# Interface mutations in an antibody Fv designed against AHA_0994

The target was the UPF0270 protein AHA_0994 from Aeromonas hydrophila subsp. hydrophila. The site comprised its N-terminal segment, adjoining helical residues and a strand region from later in the chain.

Target sequence: MIIPWQELDADTLNNLLEHFVLQEGTEYGEHDVSLADKVADVRTQLQQGLAVIVYSELHESVNIVPKATLDRAQVDDIPE

Starting Fv: VH: QVQLVQSGAEVKKPGSSVKVSCKASGGTSTNSVDSWVRQAPGQGLEYLGWIYPTYGETKYNEKFKGRVTITADKSTSTAYMELSSLRSEDTAVYYCARWVYPDDPNEIQVYWGQGTMVTVSS VL: DVVMTQSPLSLPVTLGQPASISCRSSQSSPLKRLLAQKYWFQQRPGQSPRRLIYKGSNRDSGVPDRFSGSGSGTDFTLKISRVEAEDVGVYYCMQYFVFAWTFGQGTKLEIK

Predicted starting complex, target first:
Amino acid sequence: MIIPWQELDADTLNNLLEHFVLQEGTEYGEHDVSLADKVADVRTQLQQGLAVIVYSELHESVNIVPKATLDRAQVDDIPE
Amino acid sequence: QVQLVQSGAEVKKPGSSVKVSCKASGGTSTNSVDSWVRQAPGQGLEYLGWIYPTYGETKYNEKFKGRVTITADKSTSTAYMELSSLRSEDTAVYYCARWVYPDDPNEIQVYWGQGTMVTVSS
Amino acid sequence: DVVMTQSPLSLPVTLGQPASISCRSSQSSPLKRLLAQKYWFQQRPGQSPRRLIYKGSNRDSGVPDRFSGSGSGTDFTLKISRVEAEDVGVYYCMQYFVFAWTFGQGTKLEIK
């Protein structure tokens, strides 16, 4: 299920973005990109509709996924 | 300015269905959720469900699962709520509400329709 | 299921005096408590509901500054610093989480 990013208060949204960025890891990525810059990039993607916040009732979890992933998965493969 | 105009009052028999429309005018929103709420006489507000047309998602209050269907027609800016297998306790004023999600989260707007009285009596 | 509990359910107030309405969510999930948003709605007699407070503490456009919302987690409060005659009506708290809308029972505010 999609959560409109506008419904989250600013602190909650920022904490979610930070958790997501840290969870995505940087083991093979560039070390000169700050956490704040990565968070700003994800925030921009949400604002542009390129990414969406998804809640899974089955897993009791929240994720941020590309919109293109939803378009490919919307027939059969969206996790509950 | 968005205006929501609902269909007129209806009197129904138990076991039948009702379909209430909610037409928006005065602005085409691309990121909005249409929700439905009812209020039985002298009672509080109770949500029925919603539709998020941008992502093709719907969700219903589990209390009404199997009896409520919510749809939207983007070409006419009209949302619909259908309640089947009507009972006397379904007598209520039914409201549509449109939540508009702009780029600025401090500008979330909520618009309400005027309400539709549905009376279920034998 | 989540229950929103308002207190008081009836609130007679002398004109010009403060009023306070509390609301508590029965939500037990830490994730849902973090992500859930709190709203306050006003319904004047014979009218559709009107949003007063969104996302916990933000006043909607056109809402007088005598209205304020506060709280966190499962507990939140609507305050009116100085009640006016136009404030008569029923006030609902609402928790919004992942498209689940749960209203409180309503608090009827009257001028005594």
């Amino acid at each position: 299920m999609i959560i409109p990013w506008q419904e989250l208060d600013a602190d909650t949204l920022n904490n979610l973005l930070e958790h997501f960025v840290l969870q995505e890891g940087t083991e093979y990525g560039e070390h000169d990109v700050s956490l704040a810059d990565k968070v700003a990039d994800v925030r921009t993607q949400l604002q542009q509709g390129l990414a969406v916040i998804v809640y899974s009732e089955l897993h009791e979890s929240v994720n941020i996924v590309p919109k293109a992933t939803l378009d490919r998965a919307q027939v059969d493969d969206i996790p509950e | 300015q968005v205006q929501l105009v609902q269909s007129g009052a209806e009197v129904k028999k138990p076991g039948s269905s009702v379909k209430v429309s909610c037409k928006a005018s005065g602005g085409t929103s691309t990121n909005s959720v249409d929700s439905w709420v009812r209020q039985a006489p002298g009672q509080g507000l109770e949500y029925l469900g919603w539709i998020y047309p941008t992502y093709g998602e719907t969700k219903y209050n589990e209390k009404f699962k199997g009896r409520v269907t919510i749809t939207a027609d983007k070409s006419t800016s009209t949302a619909y709520m259908e309640l089947s297998s009507l009972r006397s306790e379904d007598t209520a004023v039914y409201y549509c509400a449109r939540w508009v999600y702009p780029d600025d989260p401090n500008e979330i707007q909520v618009y309400w329709g005027q309400g539709t009285m549905v009376t279920v009596s034998s | 299921d989540v229950v929103m509990t308002q207190s008081p359910l009836s609130l007679p107030v002398t004109l010009g005096q403060p009023a306070s309405i509390s609301c508590r969510s029965s939500q037990s999930s830490p994730l849902k408590r973090l992500l859930a948003q709190k709203y306050w709605f006003q319904q004047r007699p014979g009218q559709s509901p009107r949003r007063l407070i969104y996302k916990g503490s933000n006043r909607d456009s056109g809402v007088p500054d005598r209205f304020s919302g506060s709280g966190s987690g499962t507990d939140f409060t609507l305050k009116i610093s100085r009640v006016e005659a136009e404030d008569v009506g029923v006030y609902y708290c609402m928790q919004y989480f992942v498209f689940a809308w749960t209203f409180g029972q309503g608090t009827k505010l009257e001028i005594k």

All structures were modeled rather than measured, so every effect on binding is a prediction. Residues are numbered sequentially along each chain. Each variant was compared with its parent, the best design up to that point.

## 1. Heavy-chain W99E

Heavy-chain W99, in CDR-H3, only grazed target E7. With W99E in place, the binder was predicted to underperform the parent, which was kept. No reliable pose emerged, but replacing a large aromatic ring with an acid near target E7 may have cost packing and added repulsion.

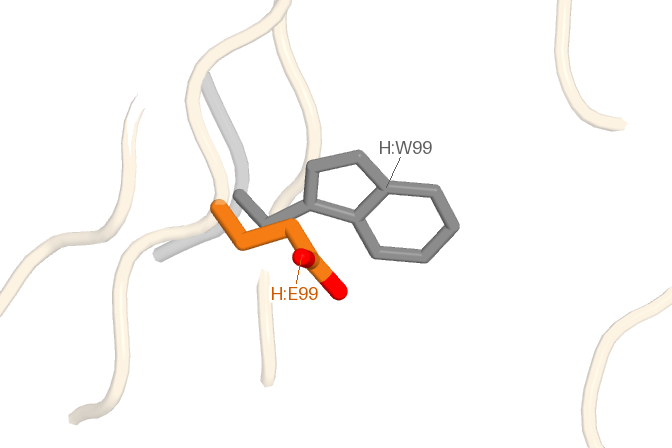
Heavy-chain W99E, with the old binder laid onto the new pose, the old side chain gray and the new one orange; target residues, otherwise blue, are too distant to be drawn. These views use one predicted model apiece and draw its polar contacts as dashes; the text counts only contacts that most of the models share.

## 2. Light-chain L35I

Light-chain L35, in CDR-L1, lightly contacted target I3, L8, T12 and V62. Under L35I, predicted affinity went down, and leucine stayed. The variant could not be placed with confidence; branching close to the backbone may fit this largely nonpolar patch poorly.

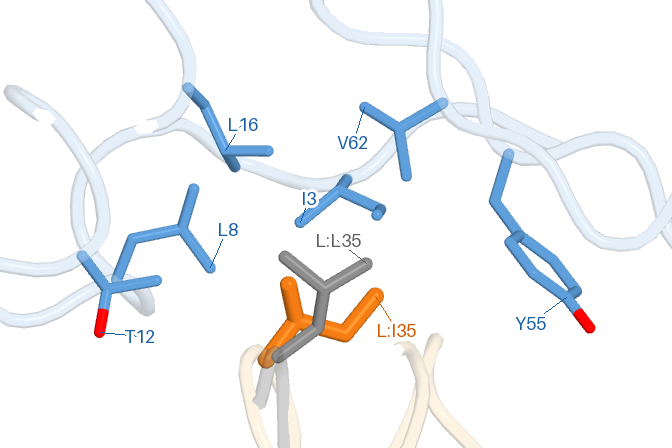
Light-chain L35I with target I3, L8, T12, L16, Y55 and V62.

## 3. Heavy-chain Y52F

Heavy-chain Y52, in CDR-H2, rested against target P4. Modeling placed Y52F level with the parent, and it was not adopted. Phenylalanine only brushed target I2 and P4, while target E57 switched its salt bridge from heavy-chain K59 to light-chain K32. The hydroxyl appeared dispensable.

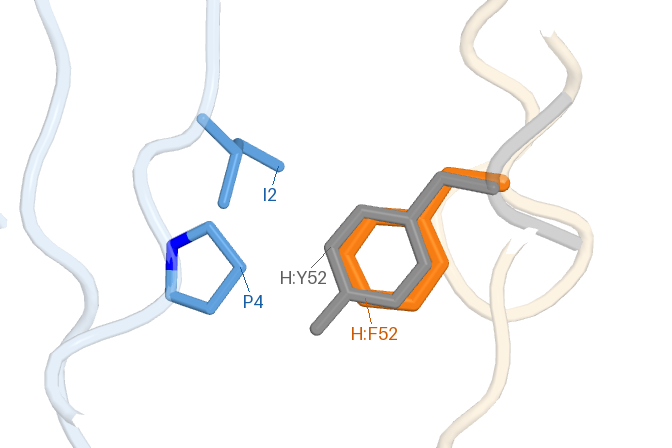
Heavy-chain Y52F with target I2 and P4.

## 4. Heavy-chain Y101N

Heavy-chain Y101, in CDR-H3, lay against target P4, Q6 and E7 and hydrogen-bonded to E7. With Y101N in place, the binder fell short of the parent in the prediction, so tyrosine remained. The pose was uncertain, but asparagine is probably too small to cover the same surface.

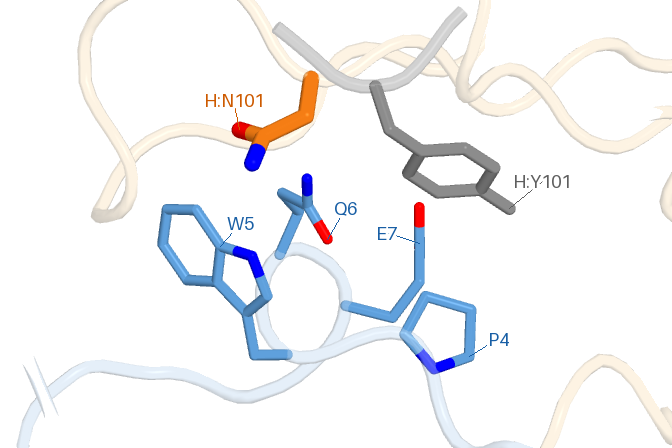
Heavy-chain Y101N with target P4, W5, Q6 and E7.

## 5. Light-chain Y39N

Light-chain Y39, in CDR-L1, hydrogen-bonded to target E7. Under Y39N, computed affinity held steady, and the parent was retained. Asparagine made no lasting target contact. Either the bond contributed little, or new contacts, such as heavy-chain W50 against target M1, offset its loss.

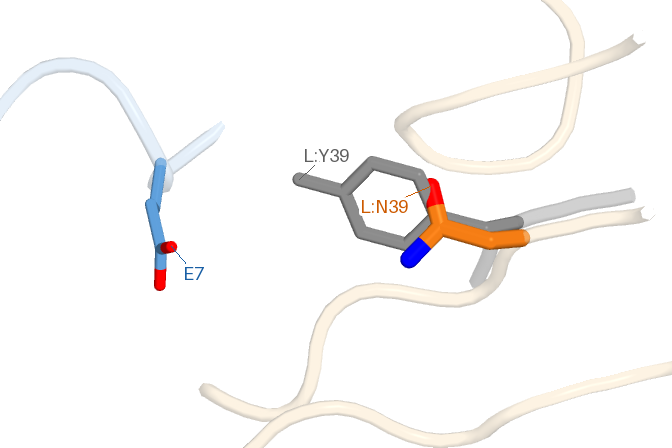
Light-chain Y39N with target E7.

## 6. Heavy-chain E57W

Heavy-chain E57, in CDR-H2, contacted target M1 and I2 and hydrogen-bonded to the I2 backbone. The prediction put E57W level with the parent, so it was not carried forward. Without a dependable pose, the contacts offered no explanation.

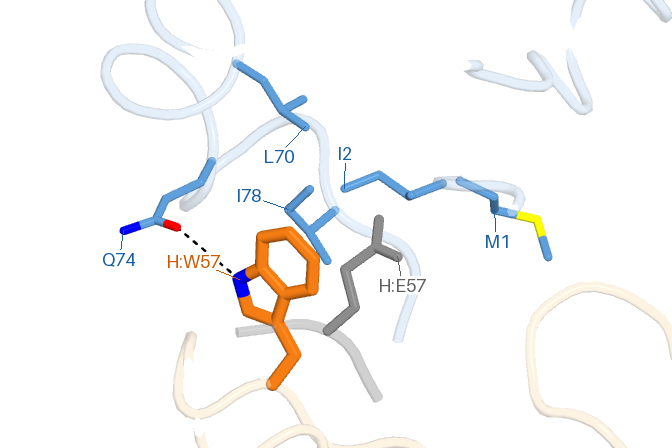
Heavy-chain E57W with target M1, I2, L70, Q74 and I78.

## 7. Light-chain L35F

L35F put an aromatic ring where light-chain L35 had skimmed target I3, L8, T12 and V62. With it in place, the binder was predicted to match the parent, which was kept. The pose was again unresolved. Beside L35I, the result suggested that shape mattered more here than bulk.

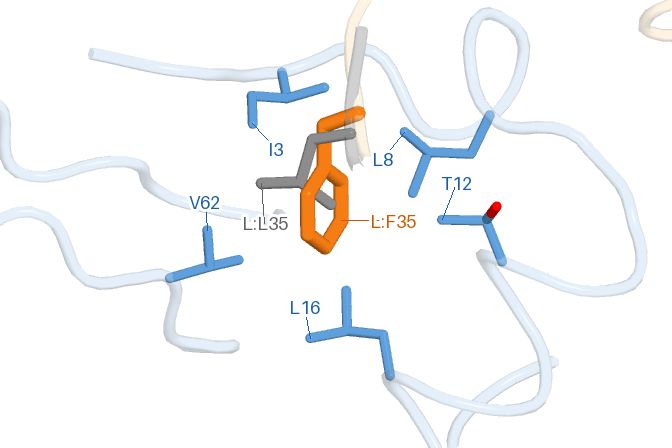
Light-chain L35F with target I3, L8, T12, L16 and V62.

## 8. Light-chain F99L

Light-chain F99, in CDR-L3, sat against target P4. Under F99L, predicted affinity rose slightly, and the variant became the parent. Leucine had no consistent target contact in this model, but light-chain Q37 gained a hydrogen bond to target D9. The small benefit may therefore have been indirect.

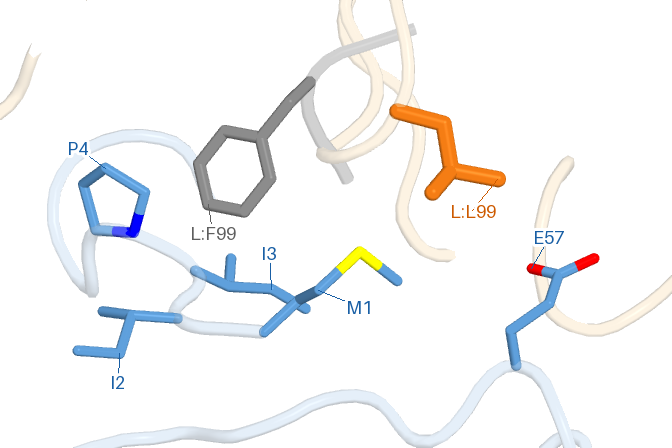
Light-chain F99L with target M1, I2, I3, P4 and E57.

## 9. Heavy-chain E57Q

In the new parent, heavy-chain E57 contacted only target I2. Modeling placed E57Q above the parent, and it was carried forward. Glutamine met target M1 and I2 and hydrogen-bonded to the I2 backbone, while light-chain L31 reached target E60. A neutral amide probably suited these nonpolar residues, on an acidic target, better than a carboxylate.

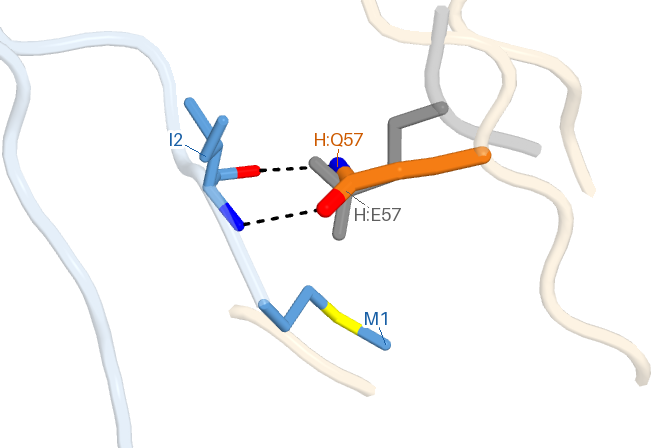
Heavy-chain E57Q with target M1 and I2.

## 10. Light-chain L31I

Light-chain L31, in CDR-L1, lay against target E60 and S61. With L31I in place, the binder was predicted to outperform the parent and replaced it. Isoleucine kept the same partners. Elsewhere, heavy-chain Y52 reached target I3, and light-chain Y96 gained a hydrogen bond to target E7 as light-chain Q37 lost its bond to that residue's backbone. The altered branching may have subtly reseated the Fv.

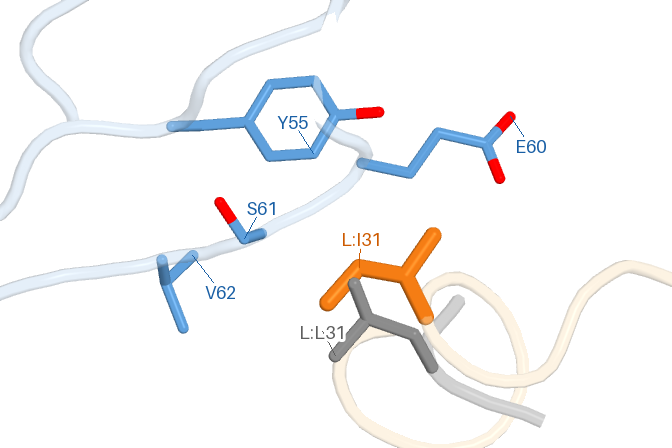
Light-chain L31I with target Y55, E60, S61 and V62.

## 11. Heavy-chain W50F

Heavy-chain W50, in CDR-H2, contacted target M1. Under W50F, modeled affinity was about unchanged, and tryptophan was kept. Phenylalanine preserved the contact, suggesting that a smaller ring sufficed against the methionine.

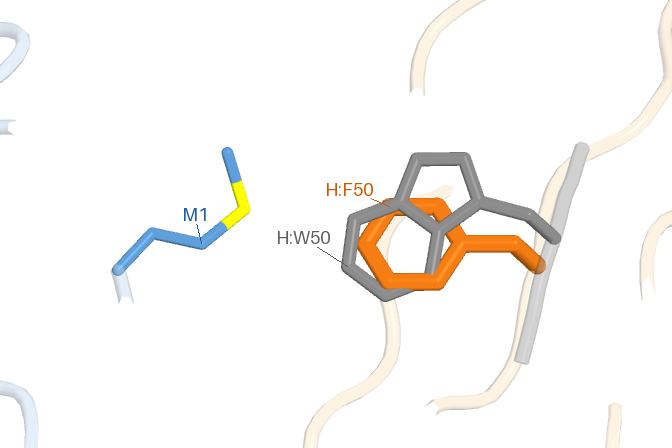
Heavy-chain W50F with target M1.

## 12. Heavy-chain Y55V

Heavy-chain Y55, in CDR-H2, spanned target I2, V52 and K67. The prediction put Y55V below the parent, and it was dropped. Valine reached only target I2, and heavy-chain Y101 lost a backbone hydrogen bond to target Q6. The longer aromatic side chain was probably needed to bridge the N-terminus and the neighboring strand and helix.

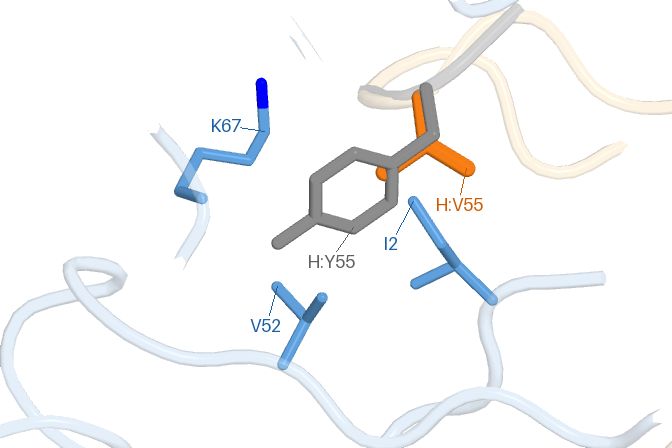
Heavy-chain Y55V with target I2, V52 and K67.

## 13. Heavy-chain I108V

Heavy-chain I108, in CDR-H3, rested on target Q6. With I108V in place, the binder surpassed the parent in the prediction, and the mutation was adopted. Valine still contacted Q6, while light-chain Y96 lost its hydrogen bond to target E7. The contacts did not explain the gain, although removing a methyl group may have eased crowding.

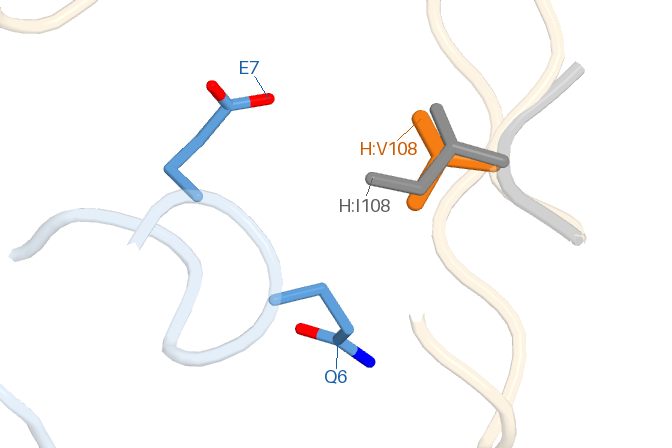
Heavy-chain I108V with target Q6 and E7.

## 14. Heavy-chain Q57W

Heavy-chain Q57 contacted target M1 and I2 and bonded to the I2 backbone. Under Q57W, predicted affinity fell sharply, so glutamine stayed. No trustworthy pose was obtained. Tryptophan had earlier only matched glutamate, consistent with neither supplying the fit of a compact, neutral amide.

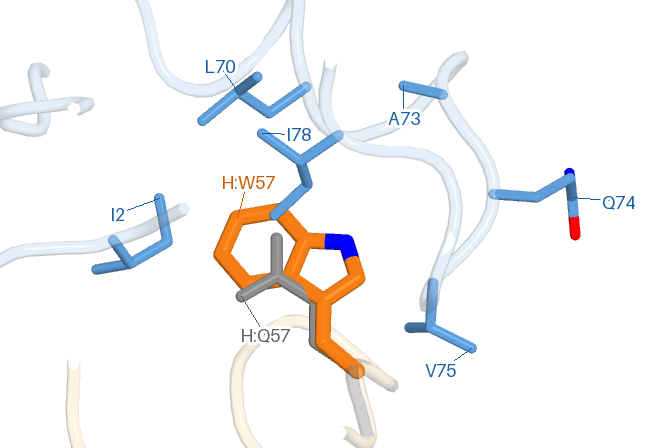
Heavy-chain Q57W, with the old binder laid onto the new pose, beside target I2, L70, A73, Q74, V75 and I78.

## 15. Heavy-chain P105G

Heavy-chain P105, in CDR-H3, nestled against target W5 and Q6. Modeling placed P105G far below the parent, which was retained. Glycine made no stable contact, and other heavy-chain residues picked up target Q74 and E80, suggesting a shifted pose. Proline likely provided both a packing surface and loop rigidity.

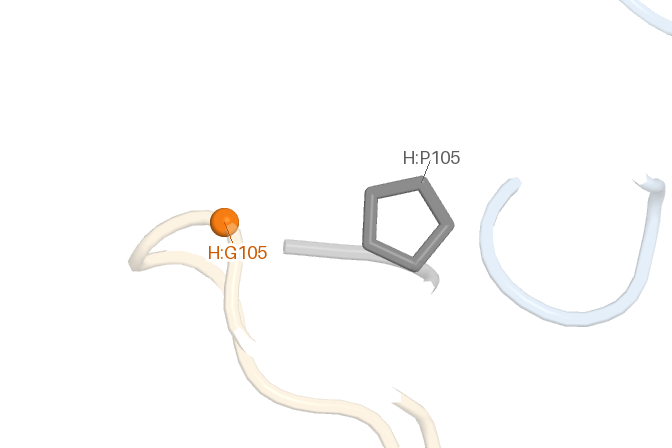
Heavy-chain P105G, with the old binder laid onto the new pose and no target residue near enough to draw.

## 16. Light-chain Y96N

Light-chain Y96, in CDR-L3, lay against target E7. With Y96N in place, the binder was predicted to trail the parent by a wide margin, and tyrosine was kept. Asparagine hydrogen-bonded to E7 instead of packing against it, and heavy-chain Y52 lost target I2 and I3. The new bond apparently could not make up for the missing bulk.

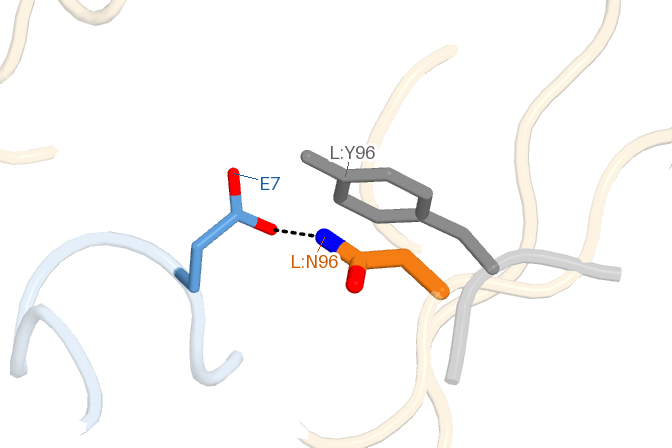
Light-chain Y96N with target E7.

## 17. Light-chain Y96M

Y96M replaced the same light-chain ring beside target E7 with a flexible, nonpolar side chain. Under this mutation, computed affinity held steady, and the parent remained. Methionine kept the packing against E7, supporting the inference that this position needed bulk more than aromaticity or hydrogen bonding.

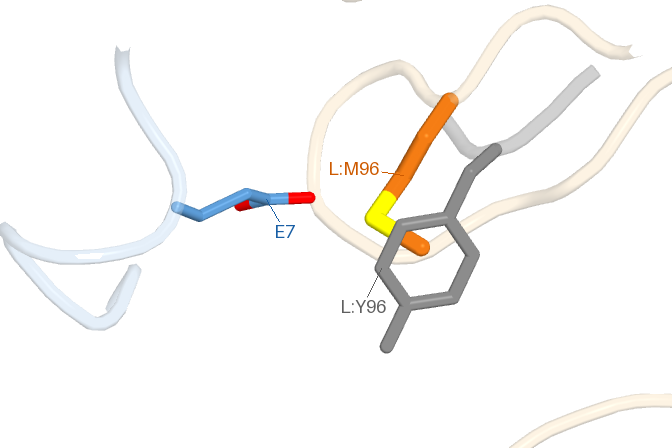
Light-chain Y96M with target E7.

## 18. Heavy-chain Q57E

Q57E restored the starting residue where heavy-chain Q57 engaged target M1, I2 and the I2 backbone. The prediction put it far below the parent, and glutamine was retained. Glutamate kept the M1 contact and the hydrogen bond but no longer packed against I2. Heavy-chain Y52 also lost target I2 and I3. The bond alone thus seemed insufficient, with negative charge the likely liability.

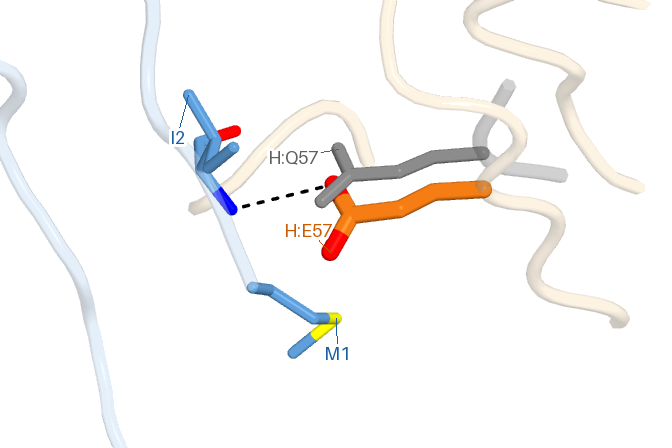
Heavy-chain Q57E with target M1 and I2.

## Resulting design

The best design combined heavy-chain E57Q+I108V with light-chain L31I+F99L. It was predicted to bind far better than the starting Fv, and its interface was modeled with moderate confidence.

Final Fv: VH: QVQLVQSGAEVKKPGSSVKVSCKASGGTSTNSVDSWVRQAPGQGLEYLGWIYPTYGQTKYNEKFKGRVTITADKSTSTAYMELSSLRSEDTAVYYCARWVYPDDPNEVQVYWGQGTMVTVSS VL: DVVMTQSPLSLPVTLGQPASISCRSSQSSPIKRLLAQKYWFQQRPGQSPRRLIYKGSNRDSGVPDRFSGSGSGTDFTLKISRVEAEDVGVYYCMQYFVLAWTFGQGTKLEIK

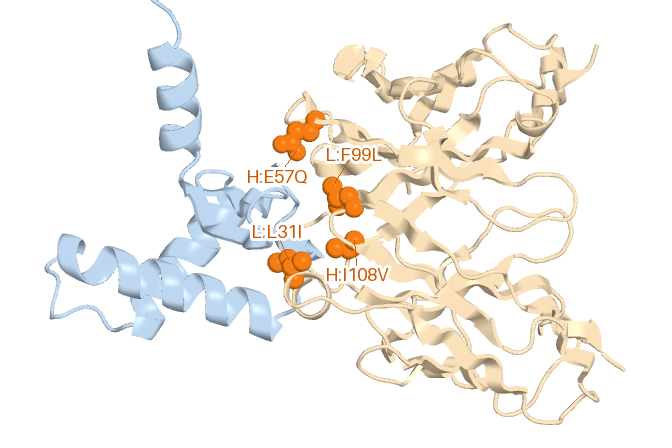
The whole final complex, with the target pale blue, the binder pale orange and side chains that differ from the start as orange spheres.

## What the target wants from a binder

The predictions favored close coverage of target M1 through E7. In CDR-H2, this meant a neutral amide at heavy-chain 57 and a long aromatic side chain at heavy-chain 55, while phenylalanine was tolerated at heavy-chain 50 and 52. In CDR-H3, it meant heavy-chain Y101 and P105 around target P4 to E7, with valine preferred to isoleucine at heavy-chain 108.

On the light chain, the models favored a bulky packing residue at 96, either tyrosine or methionine, along with isoleucine at 31 and, slightly, leucine at 99. Leucine or phenylalanine served at light-chain 35, and the hydrogen bond from light-chain Y39 appeared expendable.

The predictions argued against glutamate at heavy-chain 57 or 99, tryptophan at heavy-chain 57, glycine at heavy-chain 105 and isoleucine at light-chain 35. They also disfavored shrinking heavy-chain Y55, heavy-chain Y101 or light-chain Y96 to a short side chain, even where the replacement formed a hydrogen bond.